# Fitting a nanobody to a charged surface of NusG

How does a protein grip a surface where acidic and basic side chains lie among small hydrophobic patches? Covering a charge costs it some of its water, so a binder must balance burial against polar partners. The target here is antitermination factor NusG from Verrucomicrobiota, and the binder is a 118-residue nanobody.

Target sequence: MTDAVSTSQALSPEQAAESPVPAASAPDGPAPAATACWYVAHTKPRCEKKFSALMQAERFEHELPLIESVRRYGRKKKKYLKPIFPGYVFIRIMPVQKPRCFQQELLVRLIDVDQQKRFERQLDDVRKLVASGLEVMLYPQLKRGAMARIRSGPLRGVQGVIDDPKNPGGIVLVVDVLQQGVLVKVPVEDLEIDP

Starting nanobody: EVKLVESGGGLVQPGGSLRLSCAASGFTVSSAQMGWYRQTPGKQRDLVADITRGGDTNYGDSVKGRFTISRDNTKNTVYLQMNSLKPEDTAVYYCAAVLLSYSGGAYWGQGTQVTVSS

Predicted starting complex, target first:
């Protein structure tokens, strides 16, 4: 299977293979063509952790947001970590490195991220969500509507689309490139709704 | 191995200042979202301040204008400068790192006590 993102984009020859310091954003500004940027790896089913291990071995910058989940097995509860966005791993690489991501047949495709700065801000909100330890639910479709910002607590500053404009009780934290989000329950008194 | 070590806590009079330090090992602080949280007995941890990978900062309402989060990438350390301290700031302060490229979670230090009393 050929790579659907076969580097048709213009590339510049930045040779810094293992950039140790993630830049705040690229390629939003006057971009050198070889600057590392974000892509979304769409993995084969249940290959998210295997793909992350490959990225770790290649020393490619990657993120796999996980949340704790609890399942009952008879009278016992068992905790495990599951991807917040099943089937997706976020990677930050130079375009020349794309072929190495297809080793071991773990990927369906790599998805380009057109708005790098917006994606980085959305990842910042995902990182806050992970730190909060709150239980969340996948919202597997694009949510549109009025925006709100969480004004207090461990998720202060996180933005999303109001879950129900008639009876607000949370937000959907949207990741545009995935056309998906995460539903986060938040009391209405903790929401700053945009006019 | 990811490790966070807080220091700089102690006893201080109201109106005084302290600087907390969080020395990190096993990762680069600029590659993570770093934060300071505090907890009093019987309460949930509360966000004091965080700093994104890009350097953007966020503060809790009760500390805004008095506390400053910063990081020093050469020392791999995150700081919390606490000015105009109040008795309400008394708590155990924890450093946190969000490292999505490892176990996909948050890592916490052991905490440092800050006590503000006359």
């Amino acid at each position: 299977m050929t790579d659907a993102v076969s580097t048709s984009q213009a590339l510049s020859p930045e040779q810094a293979a293992e950039s140790p310091v993630p830049a705040a954003s690229a390629p939003d500004g006057p971009a050198p063509a070889a600057t590392a940027c974000w892509y979304v790896a769409h993995t084969k089913p249940r290959c998210e952790k295997k793909f992350s291990a490959l990225m770790q071995a290649e020393r490619f910058e990657h993120e796999l947001p996980l949340i704790e989940s609890v399942r009952r097995y008879g009278r016992k509860k068992k905790k495990y970590l599951k991807p917040i966005f099943p089937g997706y791993v976020f990677i930050r690489i130079m375009p020349v490195q794309k072929p190495r991501c297809f080793q071991q047949e773990l990927l369906v495709r790599l998805i380009d991220v057109d708005q790098q700065k917006r994606f980085e801000r959305q990842l910042d909100d995902v990182r806050k969500l992970v730190a909060s330890g709150l239980e969340v639910m996948l919202y597997p479709q694009l949510k549109r509507g009025a925006m709100a910002r969480i004004r207090s607590g461990p998720l202060r500053g996180v933005q999303g689309v109001i879950d129900d404009p008639k009876n607000p009780g949370g937000i959907v934290l949207v990741v545009d490139v995935l056309q998906q989000g995460v539903l986060v329950k938040v009391p209405v008194e903790d929401l700053e709704i945009d006019p | 191995e990811v490790k966070l070590v807080e220091s700089g806590g102690g006893l201080v009079q109201p109106g005084g200042s302290l600087r907390l330090s969080c020395a990190a090992s096993g990762f680069t602080v600029s590659s993570a979202q770093m934060g300071w949280y505090r907890q009093t007995p019987g309460k949930q941890r509360d966000l004091v301040a965080d700093i994104t990978r890009g350097g953007d900062t966020n503060y809790g309402d009760s500390v805004k204008g008095r506390f400053t989060i910063s990081r020093d990438n050469t020392k791999n350390t995150v700081y919390l400068q606490m000015n105009s301290l109040k008795p309400e700031d008394t708590a155990v302060y924890y450093c946190a790192a969000v490292l999505l490229s490892y176990s996909g979670g948050a890592y916490w230090g052991q905490g440092t006590q800050v006590t503000v009393s006359s």

All structures and changes in binding described here are computed, not measured. Numbering is sequential along each chain and follows no antibody scheme. Each round mutates the best nanobody so far, called the reference, which changes only where stated.

## 1. R53H

R53H, in CDR2, is predicted to be severely damaging. The arginine forms salt bridges with target E61 and E63 and lies against target R127 despite their like charges. The histidine variant cannot be placed reliably, probably because a shorter, mostly neutral side chain cannot replace those bridges.

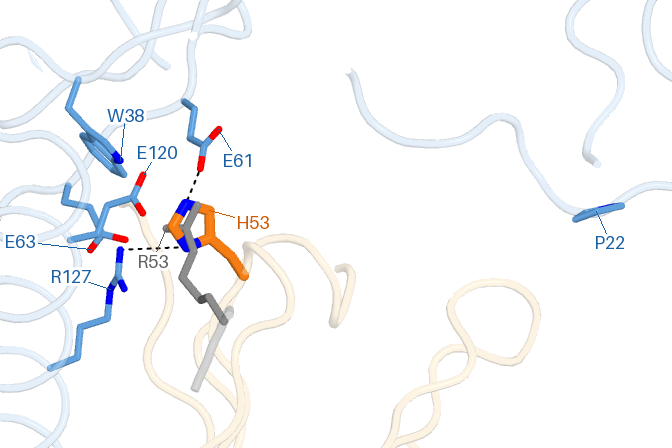
R53H near target E61, E63 and R127, with the old side chain gray, the new one orange and target residues blue. Throughout, dashed lines are the polar contacts of just the one model drawn; only those that persist from model to model count as bonds in the text.

## 2. V98F and Y102A

The CDR3 pair V98F and Y102A is strongly disfavored by the calculation. V98 nestles against target R127, V130 and A131, while Y102 only grazes target Q56. No dependable complex emerges. Phenylalanine may crowd the target helix, though the lost tyrosine could also matter.

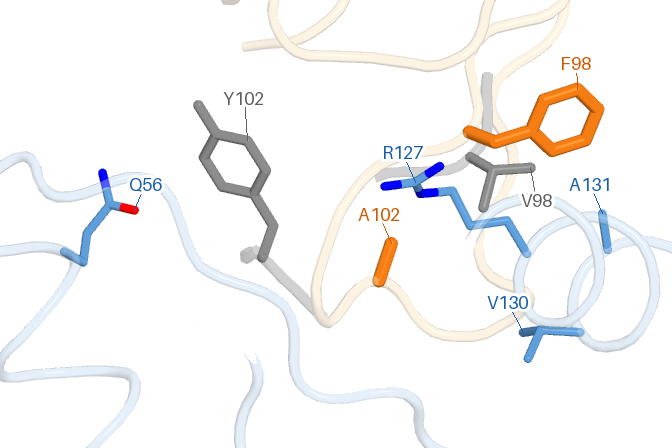
V98F and Y102A with target Q56, R127, V130 and A131.

## 3. N58W and S101I

Combining N58W with S101I underperforms badly in silico. N58 in CDR2 hydrogen-bonds to the backbone of target R156, and S101 in CDR3 rests on target H62. Both small polar groups become larger hydrophobic ones, and the binding geometry turns uncertain. Either could be responsible.

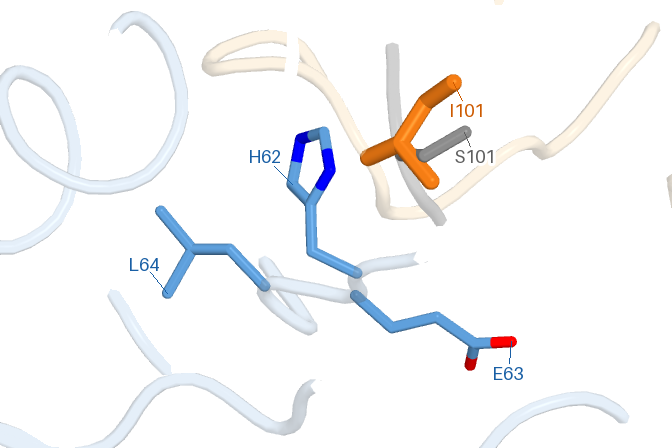
S101I beside target H62, E63 and L64.

## 4. Y59D and L100E

Y59D with L100E is predicted to be very damaging. The backbone of Y59 in CDR2 bonds to target R156. L100 in CDR3 contacts target E63, P65, R127 and V130 and pairs its backbone with target L64. The variant finds no convincing fit, plausibly because glutamate brings negative charge beside target E63.

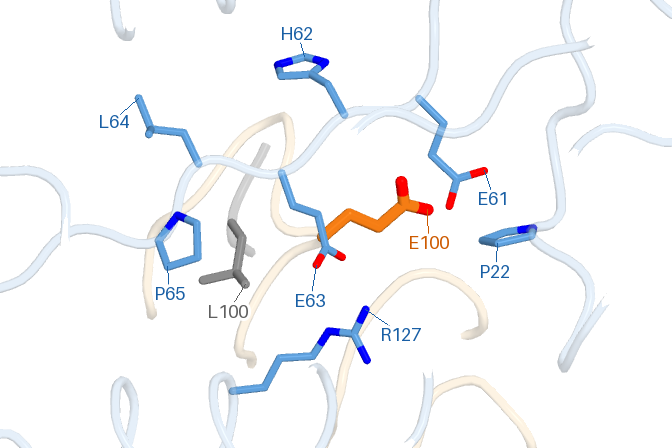
L100E laid onto the reference pose, near target E63, L64, P65 and R127.

## 5. Q33Y and G105K

Q33Y and G105K are predicted to be tolerated, without a gain, and are not kept. In CDR1, tyrosine extends the glutamine's contact with target R127 to K128, while CDR3 position 105 still only skims target V130. The nanobody shifts, bringing its framework onto target G153 and P154 but breaking the bridge from R53 to target E63. These effects may cancel.

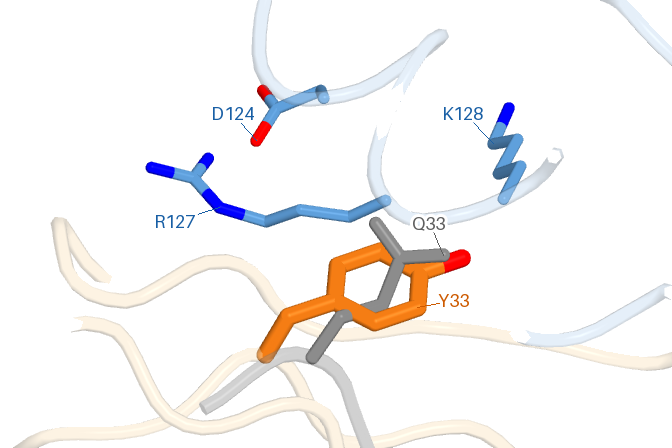
Q33Y with target D124, R127 and K128.

## 6. G54S and S101T

The calculation disfavors G54S with S101T. CDR2 position 54 loses a faint contact with target A24, and residue 101 leaves target H62 to brush L64 and L66. In the shifted complex, binder D50 gains a salt bridge to target K128, but N58 loses its bond to target R156. The gains apparently fall short of the losses.

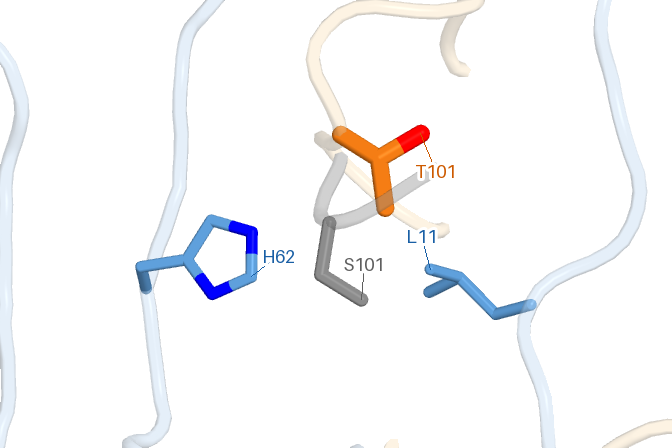
S101T with target L11 and H62.

## 7. S31G and G104H

S31G plus G104H underperforms by a wide margin in silico. S31 in CDR1 has no stable partner, and G104 in CDR3 scarcely reaches target L66. These sparse contacts do not explain why the variant lacks a credible placement.

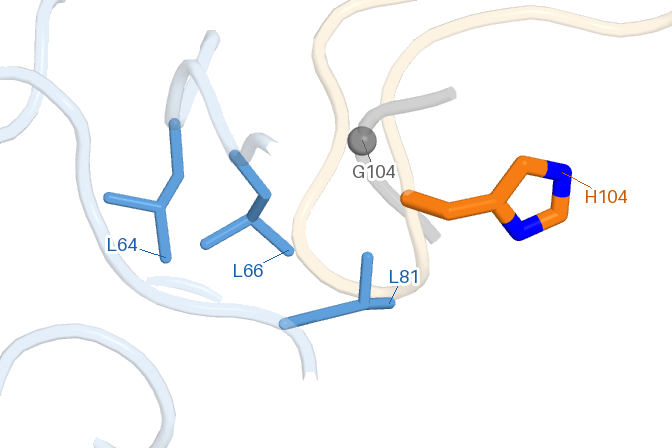
G104H near target L64, L66 and L81.

## 8. Q33D and A106W

Together, Q33D and A106W are heavily disfavored by the calculation. Q33 lies against target R127, and A106 in CDR3 sits at the edge of target V130 and A131. The variant has no trustworthy arrangement. Aspartate may be too short to pack well, or tryptophan too large to fit beside the helix.

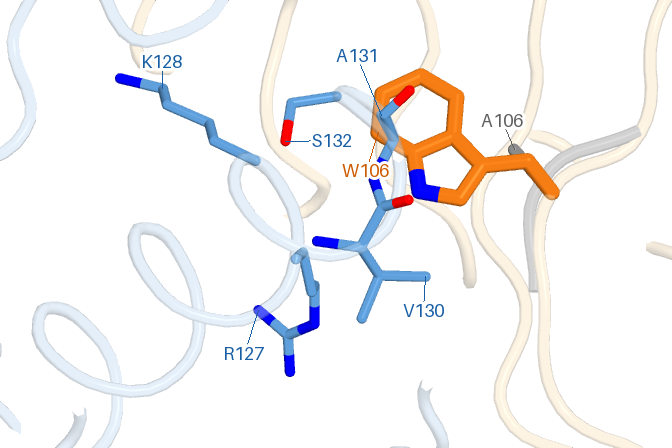
A106W overlaid on the reference pose, near target V130 and A131.

## 9. Q33W

Q33W alone is predicted to be advantageous and becomes the reference. Where glutamine meets only target R127, tryptophan covers K128 too. A broad aromatic ring suits such residues, offering a surface for their aliphatic stems and possibly cation–π attraction.

The nanobody also moves. Framework Y37 and Q44 reach target P154, and D46 bonds to the backbone of target G153, while N58 and D61 give up their bonds to target R156. One mutation can thus rearrange distant contacts.

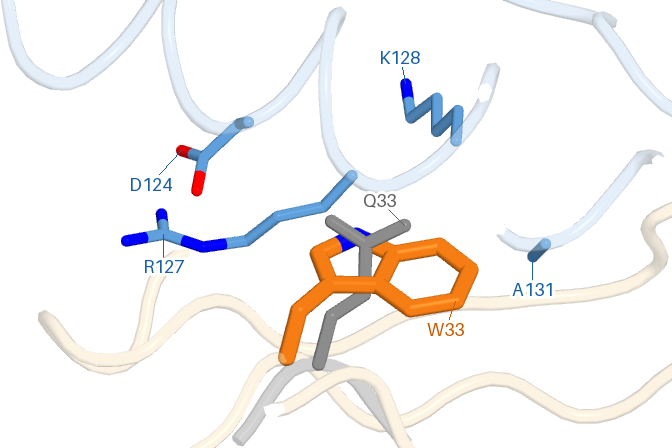
Q33W with target D124, R127, K128 and A131.

## 10. D50Q and T52Y

The CDR2 mutations D50Q and T52Y are predicted to be highly damaging. In the new reference, D50 forms a salt bridge with target K128, and T52 sits against target D124. Removing the charge, adding bulk, or both could explain why no well-defined complex results.

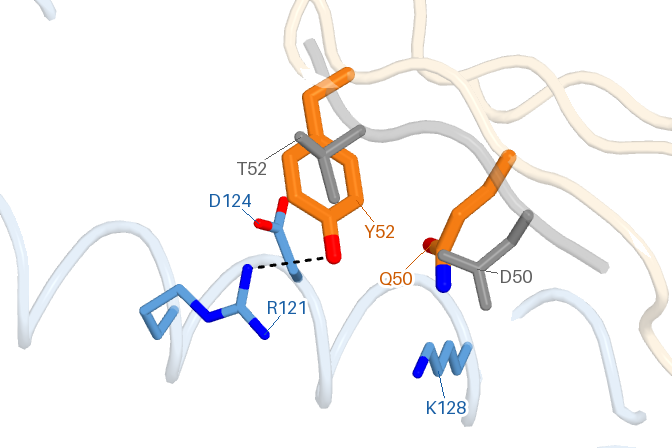
D50Q and T52Y near target R121, D124 and K128.

## 11. S30Y and L100M

S30Y with L100M outperforms the reference in silico, and both carry forward. CDR1 position 30 has no lasting contact before or after. Methionine retains target E63 and R127, trades P65 and V130 for W38, and moves its backbone hydrogen bond from target L64 to H62.

As the complex adjusts, binder Y59 bonds to target R156 and framework W108 meets target A131. Methionine's flexible, uncharged chain may permit this seating, but its effect is not isolated.

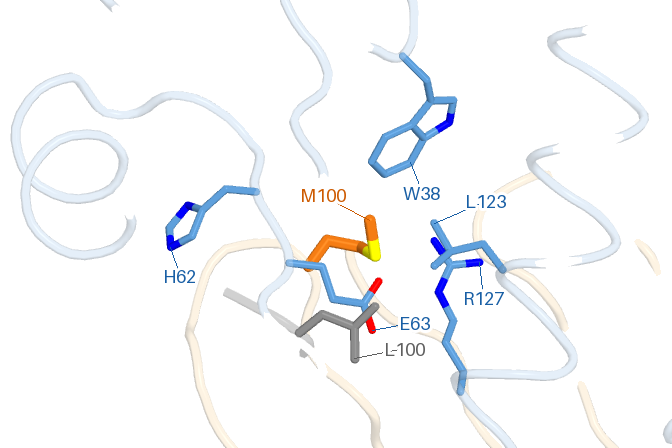
L100M near target W38, H62, E63 and R127, with the old binder laid onto the new pose.

## 12. N58D and L99G

The calculation favors N58D with L99G, making this variant the reference. Aspartate turns a marginal contact with target R156 into a salt bridge. CDR3 position 99 touches the target only lightly in either form, but glycine may let the loop relax: G104 gains a backbone hydrogen bond with target L66, while M100 withdraws from target E63 and R127. Either mutation could supply the benefit.

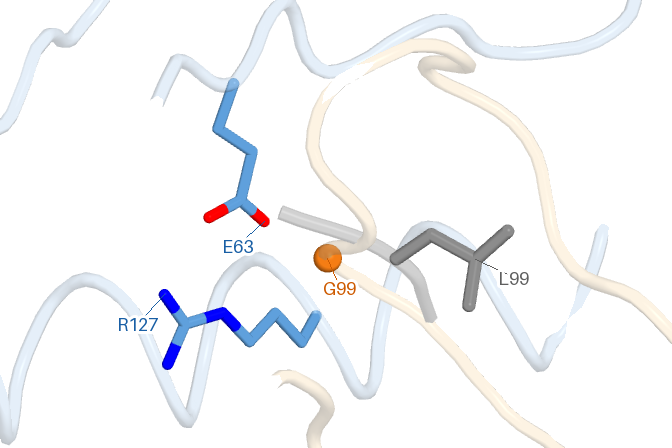
L99G with target E63 and R127.

## 13. Y102F and G104S

Y102F and G104S perform on a par with the reference in silico and are not adopted. Residue 102 loosens its contact with target Q56, and residue 104 exchanges its backbone bond to target L66 for glancing contacts. Neither original interaction appears indispensable.

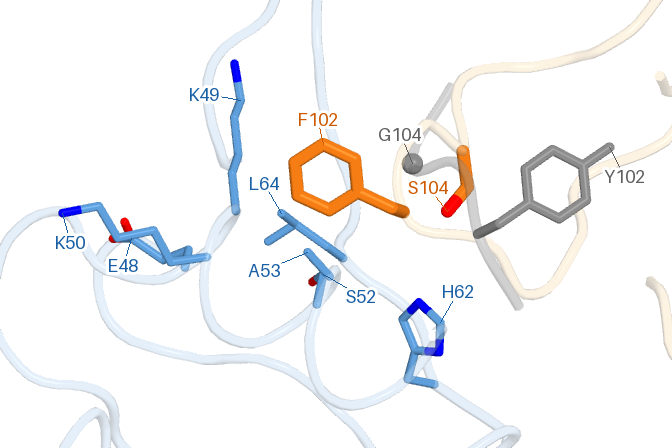
Y102F and G104S near target K49, S52, H62 and L64.

## 14. S101T and A106R

Pairing S101T with A106R is predicted to be severely damaging. S101 lightly borders target Q56 and F60 through H62, while A106 now fits against target V130 and A131. The variant's orientation is unresolved. A long, charged arginine probably suits that hydrophobic patch poorly, although S101T also features in an earlier loss.

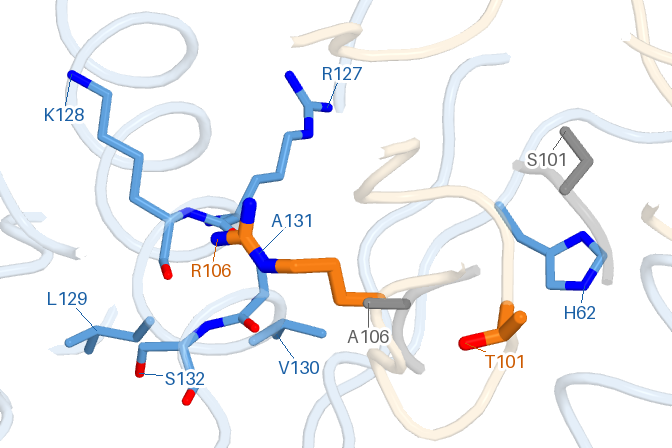
S101T and A106R placed on the reference pose, near target H62, V130 and A131.

## 15. W33D and S101P

W33D with S101P underperforms drastically in silico. Aspartate removes the ring covering target R127 and K128, and proline restricts the backbone beside target H62. No reliable complex is predicted, so a complementary charge at position 33 is not enough to rescue this pair.

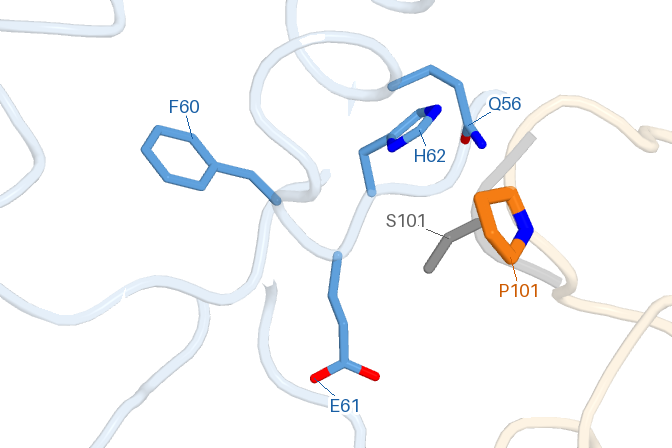
S101P superimposed on the reference pose, with target Q56, F60, E61 and H62.

## 16. D50Y and D58L

The calculation strongly disfavors D50Y with D58L. Both aspartates now form salt bridges with target R156, and neither replacement is charged. Losing this acidic pair is a likely reason the nanobody has no clear docking position.

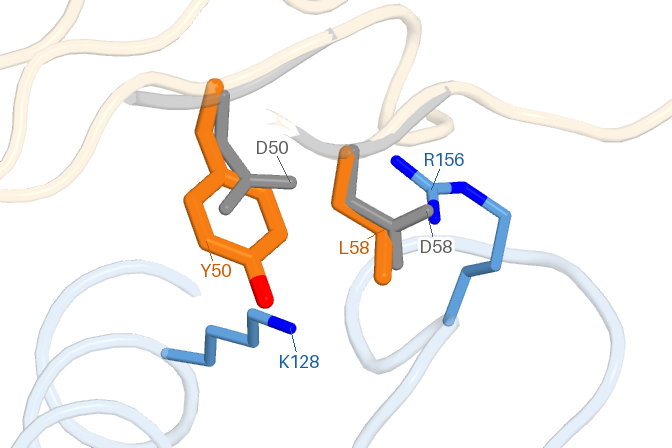
D50Y and D58L laid onto the reference pose, near target K128 and R156.

## 17. W33Y and Y102S

W33Y plus Y102S is predicted to be damaging. Tyrosine 33 still covers target R127 and K128, but serine 102 leaves target Q56, and the bridge from binder D50 to target R156 disappears. Reduced aromatic surface at either position may contribute.

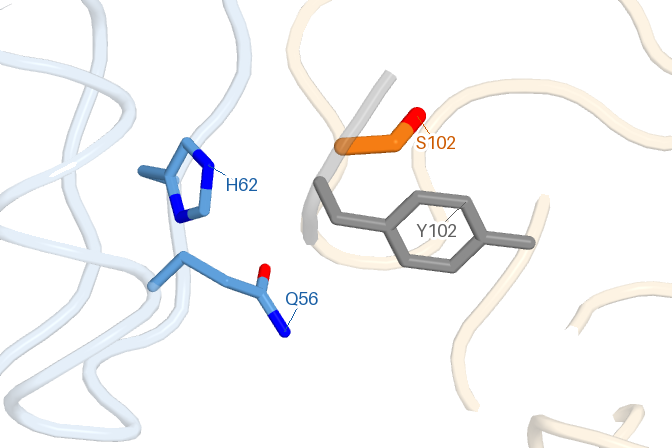
Y102S with target Q56 and H62.

## 18. G104Y

G104Y is predicted to be tolerated, leaving the reference unchanged. Tyrosine gives up the backbone bond to target L66 but lies against target S52, H62, L64 and L66 and hydrogen-bonds to H62. The trade appears even, suggesting that bulk at 104 alone does not explain round 7.

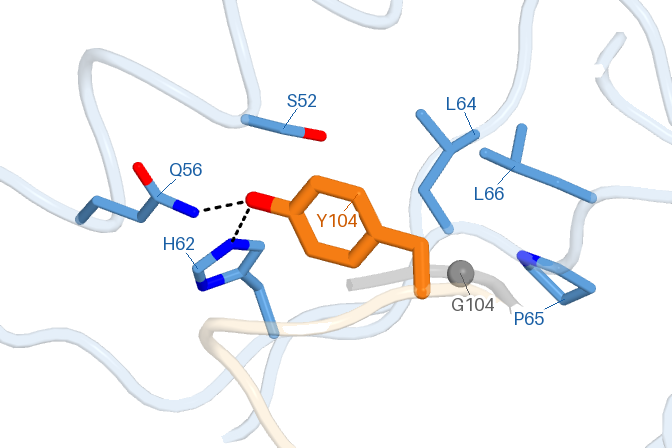
G104Y among target S52, H62, L64 and L66.

## What this target asks of a binder

The best design comes from round 12. It carries S30Y, Q33W, N58D, L99G and L100M, far outperforms the start in silico, and has a confidently predicted interface.

Final nanobody: EVKLVESGGGLVQPGGSLRLSCAASGFTVYSAWMGWYRQTPGKQRDLVADITRGGDTDYGDSVKGRFTISRDNTKNTVYLQMNSLKPEDTAVYYCAAVGMSYSGGAYWGQGTQVTVSS

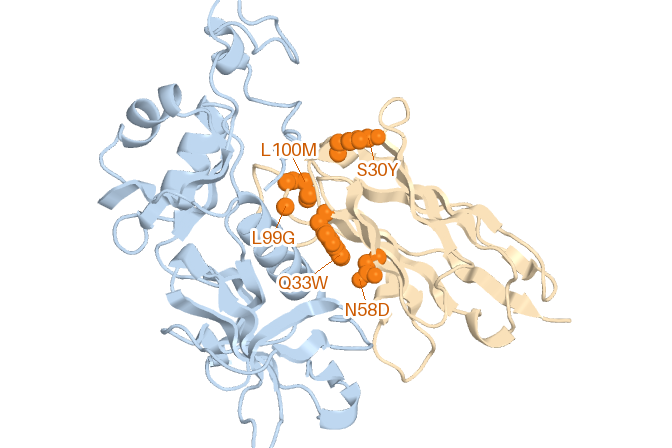
The final complex, with the target pale blue, the binder pale orange and side chains that differ from the start as orange spheres.

The predictions favor tryptophan at binder position 33 over target R127 and K128, the only gain traced to a single mutation. They also favor designs with matched charges: aspartates at 50 and 58 for target R156, and arginine at 53 for target E61. Compact V98 and A106 cover target V130 and A131, and T52 meets target D124. Flexible G99 and M100 accompany gains, while position 104 accepts glycine, serine or tyrosine.

The calculations argue against histidine at 53. With less certainty, because the mutations come in pairs, they also discourage removing the aspartates at 50 and 58, placing acids at 33 or 100, adding bulk at 52, 98 or 106, and replacing S101.